Mutating a minibinder against a Sphingomonadaceae repressor

The target is a putative transcriptional repressor from Sphingomonadaceae, possibly just one domain of it. The site is mostly helical, with small and hydrophobic residues interspersed with charged ones, plus some adjoining loop.

Target sequence: MQHEADGRARILAAARTLFSANGFHQTSMAQLASAAQVSVGQIYRLFKGKEEVIEALVRIDSDAWTAQMTILRSRLDAHELSAEQAFEAMLLHSTDEKEEALLFEIMAEAFRNEAVGKMIGQLCIGFRVVLRDFACVANPDLSGEALDAAEELLLACMFGLGHRTLSRPKLPAASTARRAAETIVAGLKAIH

Starting minibinder: MRFRFSGNSETFEAALRLLRYMIDYARRRIDDDGGDDGEEREEYRQVIFHLAFIAFILFLFRS

A model of the two together, with the target as the first chain:
């Protein structure tokens, strides 16, 4: 049991590295097993294939993000944050420049691999719930098509932020997060 | 298909209009500040760059 949990953790750490560096298709289960210092038999006992490894990685990150959003919502409810401050924090929690290549590989695979695409679609259901909730905090009058549009834009913002450095920004995310949040909230308040 | 944004074209176009509003908002902040706060102006320029990339992402995931 304990060595199995250790093996799982090593496989997932190896996958973050190898998928980021070499891409999903160029990484084999045997290469993952070798990098994780587990046998091929052990890796297949834990994961039926690379798709299950990706699913495990994405679920860990999704759960962590959702937990952080729950904390932000509590602070909003306690009047500790303005809407702009909450969106600023959301943007900062949604940015990890070290993981951008991995996120890009997973998104690209979702286009070509039905299992990965279905998994990503299922995770987005949860993201959409959170984003709609925060949109309504910024503008309580949002409903119907306007709220649907806000949801789509905010989801696009989340995916775009995962590849932020591709635009070769002059300032780091933290330096611009406040102005991005102000711009997002201004937009949300302007639609109806 | 796999992952994509809404299949409703009206919602997609509304999201693009919202994005356009946000870009115009940031541009007005750059123009209206004059030169009083060069750091704030540069911050809004970076916001505009990121919003343009988001437009690309919206296009990329449209089926």
């Amino acid at each position: 049991m304990q060595h199995e949990a250790d093996g799982r953790a090593r496989i997932l750490a190896a996958a973050r590295t190898l998928f980021s560096a070499n891409g999903f298709h160029q990484t084999s289960m045997a290469q993952l097993a070798s990098a994780a210092q587990v046998s091929v038999g052990q890796i297949y006992r834990l994961f039926k294939g690379k798709e299950e490894v990706i699913e495990a990685l994405v679920r860990i990150d999704s759960d962590a993000w959702t937990a952080q959003m729950t904390i932000l919502r509590s602070r909003l409810d306690a009047h500790e944050l303005s809407a702009e401050q909450a969106f600023e924090a959301m943007l900062l929690h949604s940015t990890d420049e070290k993981e951008e290549a991995l996120l890009f590989e997973i998104m690209a695979e979702a286009f070509r691999n039905e299992a990965v695409g279905k998994m990503i679609g299922q995770l987005c259901i949860g993201f959409r719930v959170v984003l709609r909730d925060f949109a309504c905090v910024a503008n309580p009058d949002l409903s119907g098509e306007a709220l649907d549009a806000a949801e789509e834009l905010l989801l696009a913002c989340m995916f775009g932020l995962g590849h932020r450095t591709l635009s070769r920004p002059k300032l780091p995310a933290a330096s611009t997060a406040r102005r991005a949040a102000e711009t997002i909230v201004a937009g949300l308040k302007a639609i109806h | 298909m796999r992952f994509r944004f809404s299949g409703n074209s009206e919602t997609f176009e509304a999201a693009l209009r919202l994005l356009r509003y946000m870009i115009d908002y940031a541009r007005r902040r750059i123009d209206d500040d004059g030169g009083d706060d060069g750091e704030e102006r540069e911050e809004y320029r970076q916001v505009i760059f990121h919003l343009a990339f988001i437009a690309f992402i919206l296009f990329l995931f449209r089926s």

The binder has 63 residues and meets the target through an N-terminal loop and two helices. Below, residues numbered up to 63 are the binder's, and those above 100 are the target's. All structures and binding effects here come from computation, not measurement. Each round mutates the best design so far, the incumbent, and is compared with it.

Round 1. As a result of F53→Y, predicted affinity is neither gained nor lost. F53, on helix 2, rests against target G160. Tyrosine keeps that contact and hydrogen bonds to H163, but the added bond brings no clear advantage, and the starting design remains the incumbent.

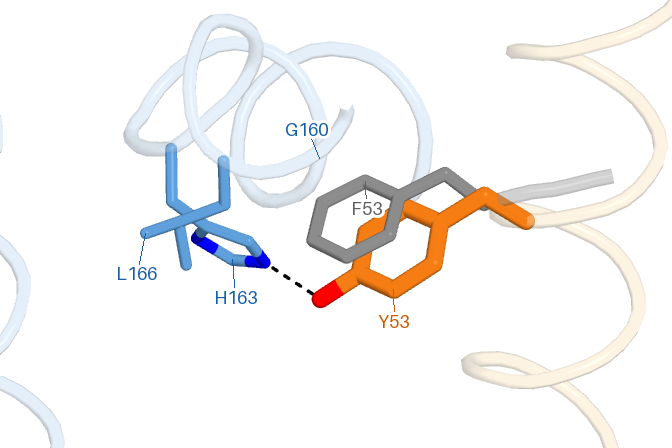
F53→Y near target G160, H163 and L166, with the old side chain gray, the new one orange and target residues blue. In every panel, a dashed line is a polar contact in that particular model; some don't hold up in repeat predictions, and the text doesn't count them.

Round 2. With R2→Q, modelled affinity will probably stay put. The loop arginine lies against target E114 and G117, whereas glutamine only grazes G121, which suggests the arginine's contacts contribute little. The mutation is not kept.

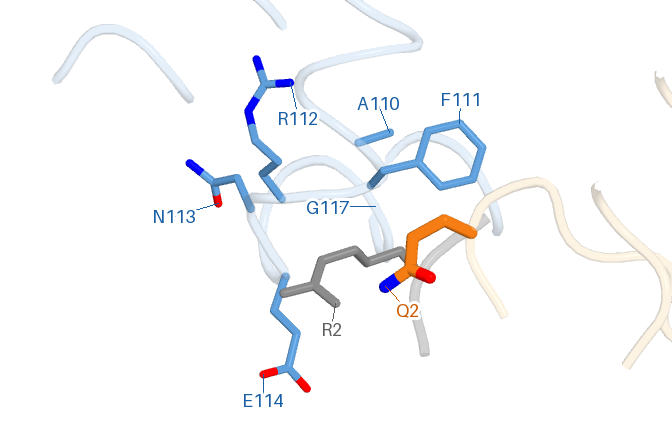
R2→Q with target F111, E114 and G117.

Round 3. Introducing L60→V is predicted to leave binding intact. Neither side chain holds a steady target contact from this spot on helix 2, so there is apparently little to lose. L60 stays.

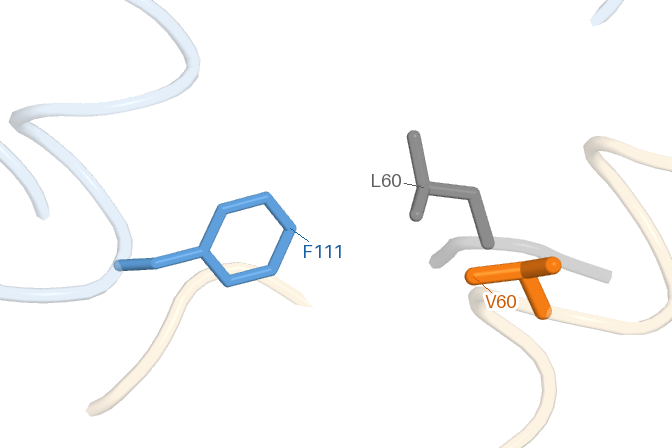
L60→V with target F111.

Round 4. The model's verdict on T11→D, I57→V and L60→I is severely impaired binding. In the incumbent, T11 on helix 1 sits against target D148, I57 on helix 2 brushes A156 and G160, and L60 has no steady partner. The mutant cannot be placed reliably on the target. Repulsion between the new aspartate and D148 is plausible, but the three mutations cannot be separated, and all are dropped.

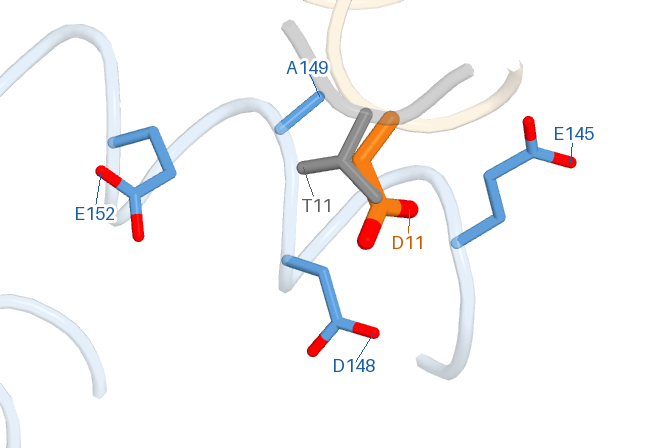
T11→D with target E145, D148, A149 and E152.

Round 5. For Y21→L, the computed consequence for complex formation is no real difference. Y21 on helix 1 covers target G187 and A190, while leucine meets A190 and I191. Binder L18 also reaches L188, and M1 gains a backbone hydrogen bond to E114. The ring seems replaceable by another hydrophobic group, but the incumbent stands.

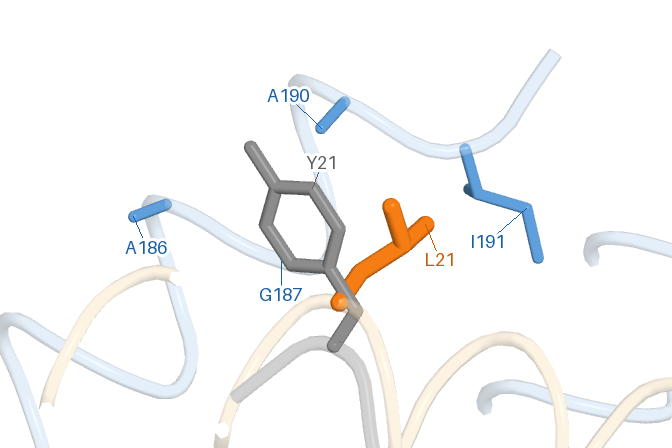
Y21→L with target G187, A190 and I191.

Round 6. T11→I with Y25→N appears detrimental to predicted binding. These helix 1 positions originally contact target D148 (from T11) and T183 and A186 (from Y25). The mutant has no trustworthy bound arrangement to inspect. Asparagine may be too small and polar to replace the ring, though the isoleucine could also be responsible. Neither is kept.

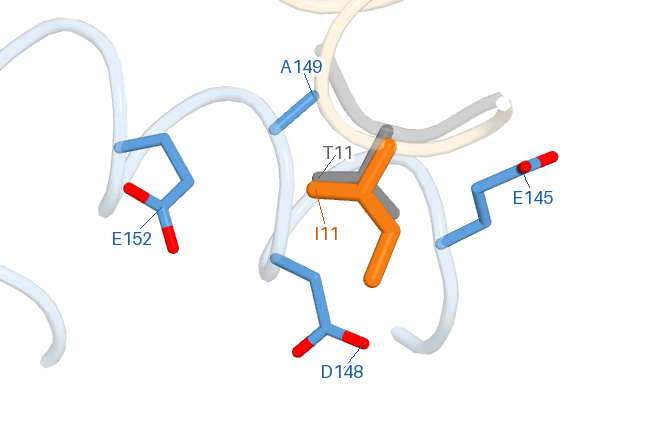
T11→I with target E145, D148, A149 and E152.

Round 7. As a result of E40→L, Y44→F and F53→Y, all on helix 2, predicted affinity is gained. E40 lies against target R179, which leucine only skims. F44 gives up the tyrosine's hydrogen bond to E182 but rests on both R179 and E182. Binder Y25 now touches and hydrogen bonds to E182, so removing one hydroxyl may free that partner for another. Y53 contacts just G160, as F53 does, and binder R29 comes close to the like-charged R179.

F53→Y alone is neutral in round 1, which points to the other mutations or to the combination. All three pass into the new incumbent.

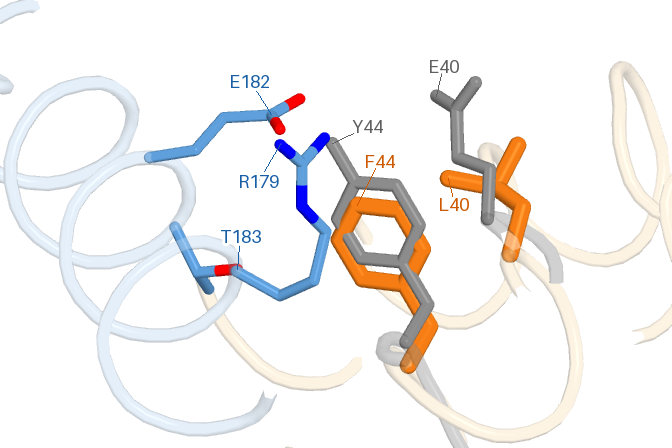
Y44→F and E40→L with target R179, E182 and T183.

Round 8. With A14→L, affinity is expected to decrease. The helix 1 alanine just reaches target A149, while leucine presses on E145 and binder T11 picks up A149. More contact does not help here, perhaps because a bulky nonpolar group fits poorly beside a glutamate. A14 stays.

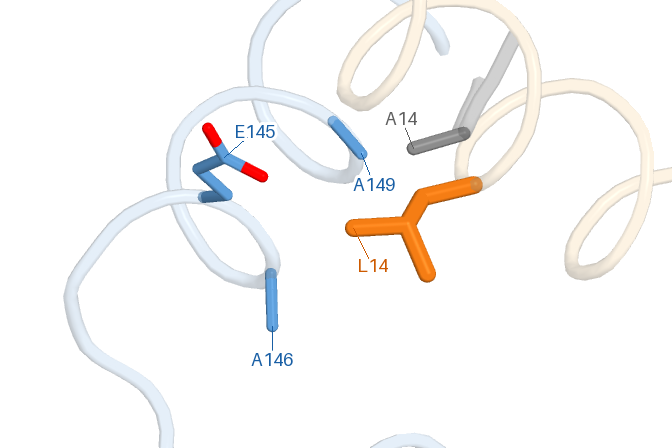
A14→L with target E145, A146 and A149.

Round 9. Introducing F3→M and I54→L lowers computed binding. The loop's F3 sits in a hydrophobic patch formed by target I120, C124 and F159. Methionine finds no lasting contact, and nearby F5 loses A156 and F159. On helix 2, L54 touches A156 and C157 just as isoleucine does. The loosened loop is the likelier cause, though it is not isolated, and both mutations are discarded.

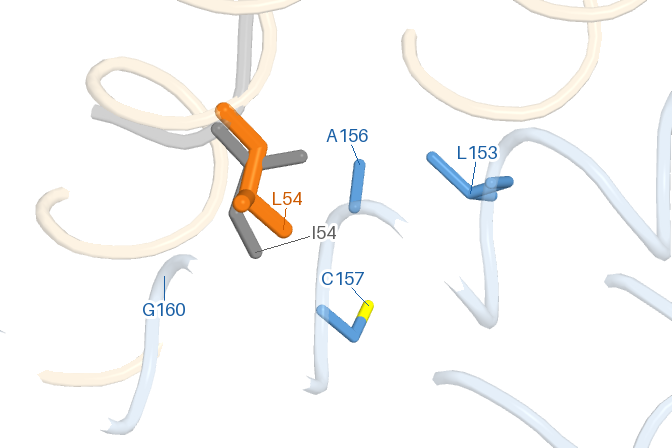
I54→L with target L153, A156, C157 and G160.

Round 10. For E43→Y with H50→M, the model returns greatly impaired binding. On helix 2 of the incumbent, E43 forms a salt bridge with target R179 and touches L171 and S175, while H50 leans on R164. Tyrosine cannot supply that charge pairing, which may matter, but the mutant complex is too uncertain to show what happens. The incumbent holds.

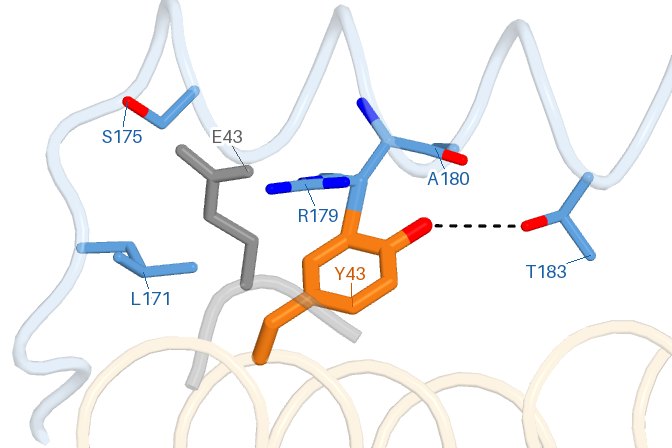
E43→Y with target L171, S175 and R179.

Round 11. For Q46→E, the predicted consequence for complex formation is a gain. Q46 on helix 2 lies against target loop residues P169 and L171. Glutamate keeps L171, forms a salt bridge with R164 and hydrogen bonds to T176, while binder E42 lets go of L171. The side chains are almost the same size, so the new negative charge near an arginine is a reasonable explanation. E46 is carried forward.

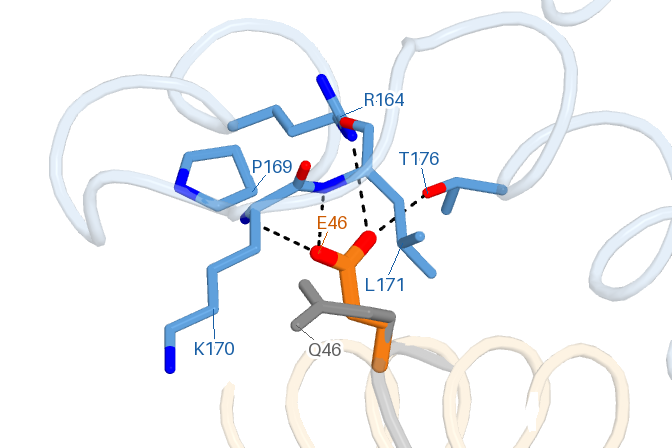
Q46→E with target R164, P169, L171 and T176.

Round 12. H50→F with I54→V appears beneficial to modelled binding. Where histidine meets target R164, phenylalanine settles onto C157, G160 and L161. Glycine has no side chain, so G160 plausibly leaves room for a flat nonpolar ring. V54 retains A156 and C157, and its smaller size may help accommodate that ring one turn away, although neither mutation is tested alone.

Elsewhere, binder F3 gains A110, M22 gains G187 and F61 gains F159. E46 loses its salt bridge to R164 and its hydrogen bond to T176, so those bonds seem dispensable in this setting. This design becomes the incumbent.

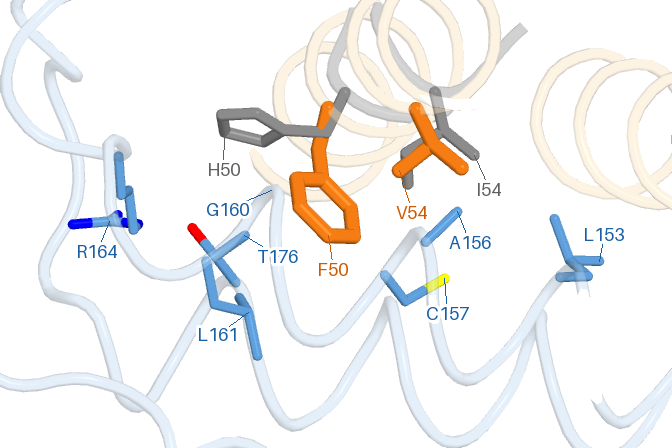
H50→F and I54→V with target A156, C157, G160, L161 and R164.

Round 13. As a result of F3→S, E10→I and L18→S, some predicted affinity is lost. S3 keeps none of the ring's contacts with target A110, I120 and F159. On helix 1, S18 retains I191 and hydrogen bonds to the G187 backbone, but abandons A150 and L153. I10 removes a like-charge pairing with E145 and hardly touches it. Any electrostatic relief is probably outweighed by the lost hydrophobic packing, and the set is dropped.

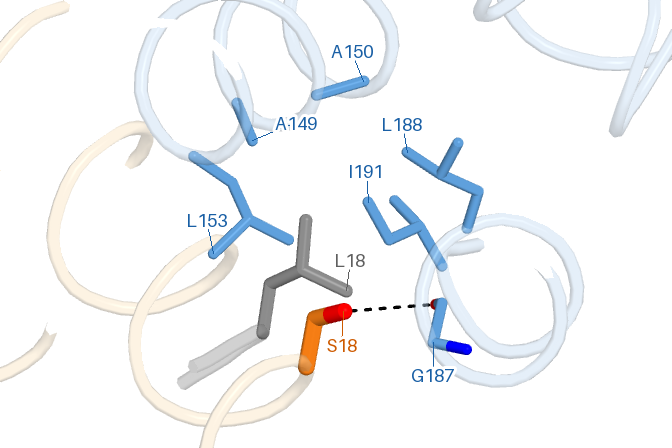
L18→S with target A150, L153, G187 and I191.

Round 14. With M22→V, computed affinity will probably decrease. Methionine extends from helix 1 to target L153, T183, I184 and G187. The shorter, branched valine reaches only T183 and I184, and binder Y25 loses its packing against E182. This single mutation suggests that reach matters here, and M22 stays.

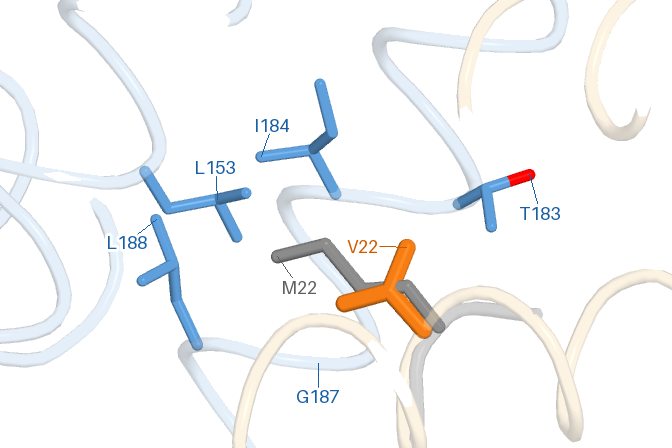
M22→V with target L153, T183, I184 and G187.

Round 15. Introducing Y53→W is expected to leave binding about where it is. The incumbent's tyrosine lies on target G160 and H163, and tryptophan shifts to H163 and L166. As in round 1, one aromatic ring seems to serve about as well as another. Y53 is retained.

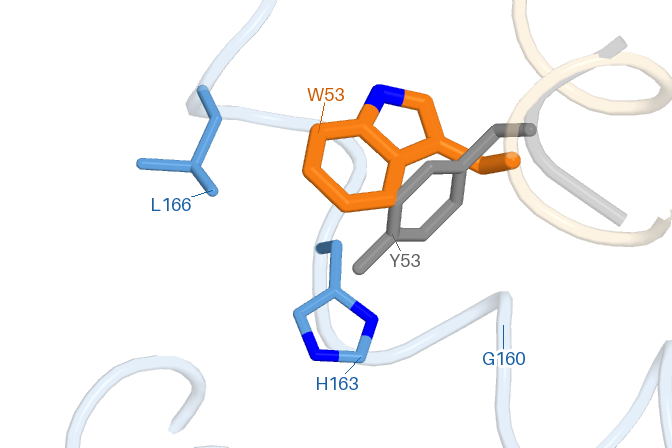
Y53→W with target G160, H163 and L166.

Round 16. The model's output for Y25→H with A26→V is impaired binding. Histidine keeps target T183 and A186 but loses the tyrosine's packing and hydrogen bond with E182, probably for lack of length. Next door on helix 1, valine sits more fully on T183 than alanine does. Although E46 regains its salt bridge to R164, binder F3, F5 and L18 all shed contacts, so the cause may extend beyond position 25. Neither mutation is kept.

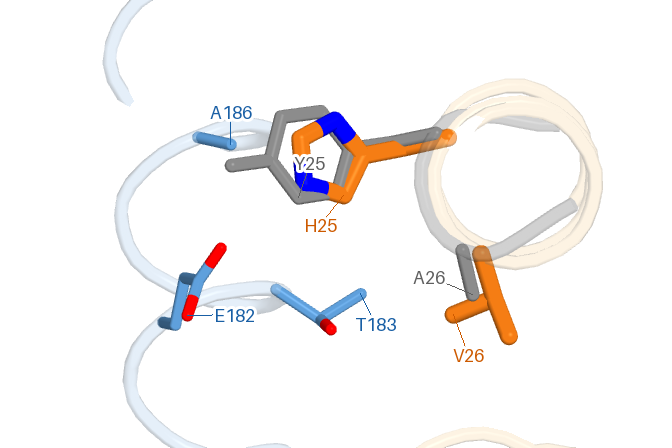
Y25→H and A26→V with target E182, T183 and A186.

Round 17. For L18→I with V47→A, the computed consequence for complex formation is a loss. Isoleucine holds target L153 and I191 but trades A150 and G187 for A149. On helix 2, alanine keeps R179 and falls short of A180 and T183, which valine covers. Either the altered branching or the lost bulk could loosen the fit, and the incumbent stands.

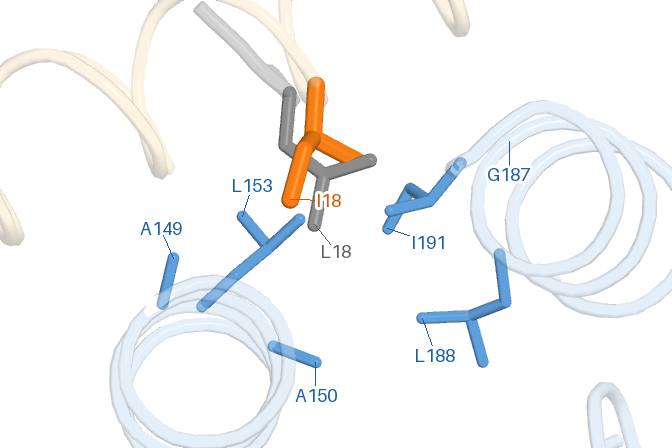
L18→I with target A149, A150, L153, G187 and I191.

Round 18. R29→K with F61→L appears inconsequential for predicted binding. On helix 1, lysine preserves the arginine's salt bridge to target E182 without crowding R179. On helix 2, leucine keeps the phenylalanine's contact with F159 but loses F111. The effects may be small or may cancel, and the pair is not adopted.

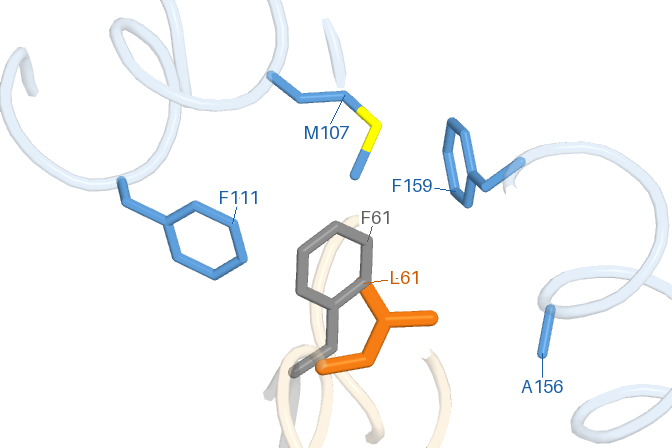
F61→L with target M107, F111, A156 and F159.

The best design overall is the one from round 12, carrying E40→L, Y44→F, Q46→E, H50→F, F53→Y and I54→V. It is predicted to bind far better than the start, and its interface is modelled with confidence.

Final sequence: MRFRFSGNSETFEAALRLLRYMIDYARRRIDDDGGDDGELREEFREVIFFLAYVAFILFLFRS

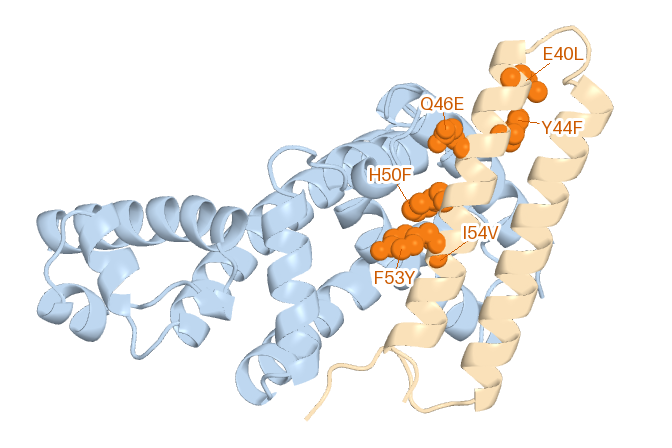
The final complex, with the target pale blue, the binder pale orange and side chains that differ from the start as orange spheres.

Against this target, the predictions favor well-fitted hydrophobic side chains through the middle of the interface. That means L18 and a long M22 against target L153 and G187, V47 over A180 and T183, and F50 paired with V54 across A156, C157, G160 and L161. They also favor keeping the loop's F3 on target I120 and F159. Of these, only M22 is tested alone, so the rest are inferences from combined mutations.

Around that core, the favored design puts glutamate at 43 beside target R179 and at 46 near R164 and the adjoining loop, with Y25 hydrogen bonding to E182 and nonpolar residues at 40 and 44. Position 53 accepts any of the aromatics tried, and positions 2, 21, 29, 60 and 61 show some latitude. The predictions argue against enlarging A14 to leucine or shortening M22 to valine and, less directly, against replacing F3, T11, L18, Y25, E43 or V47.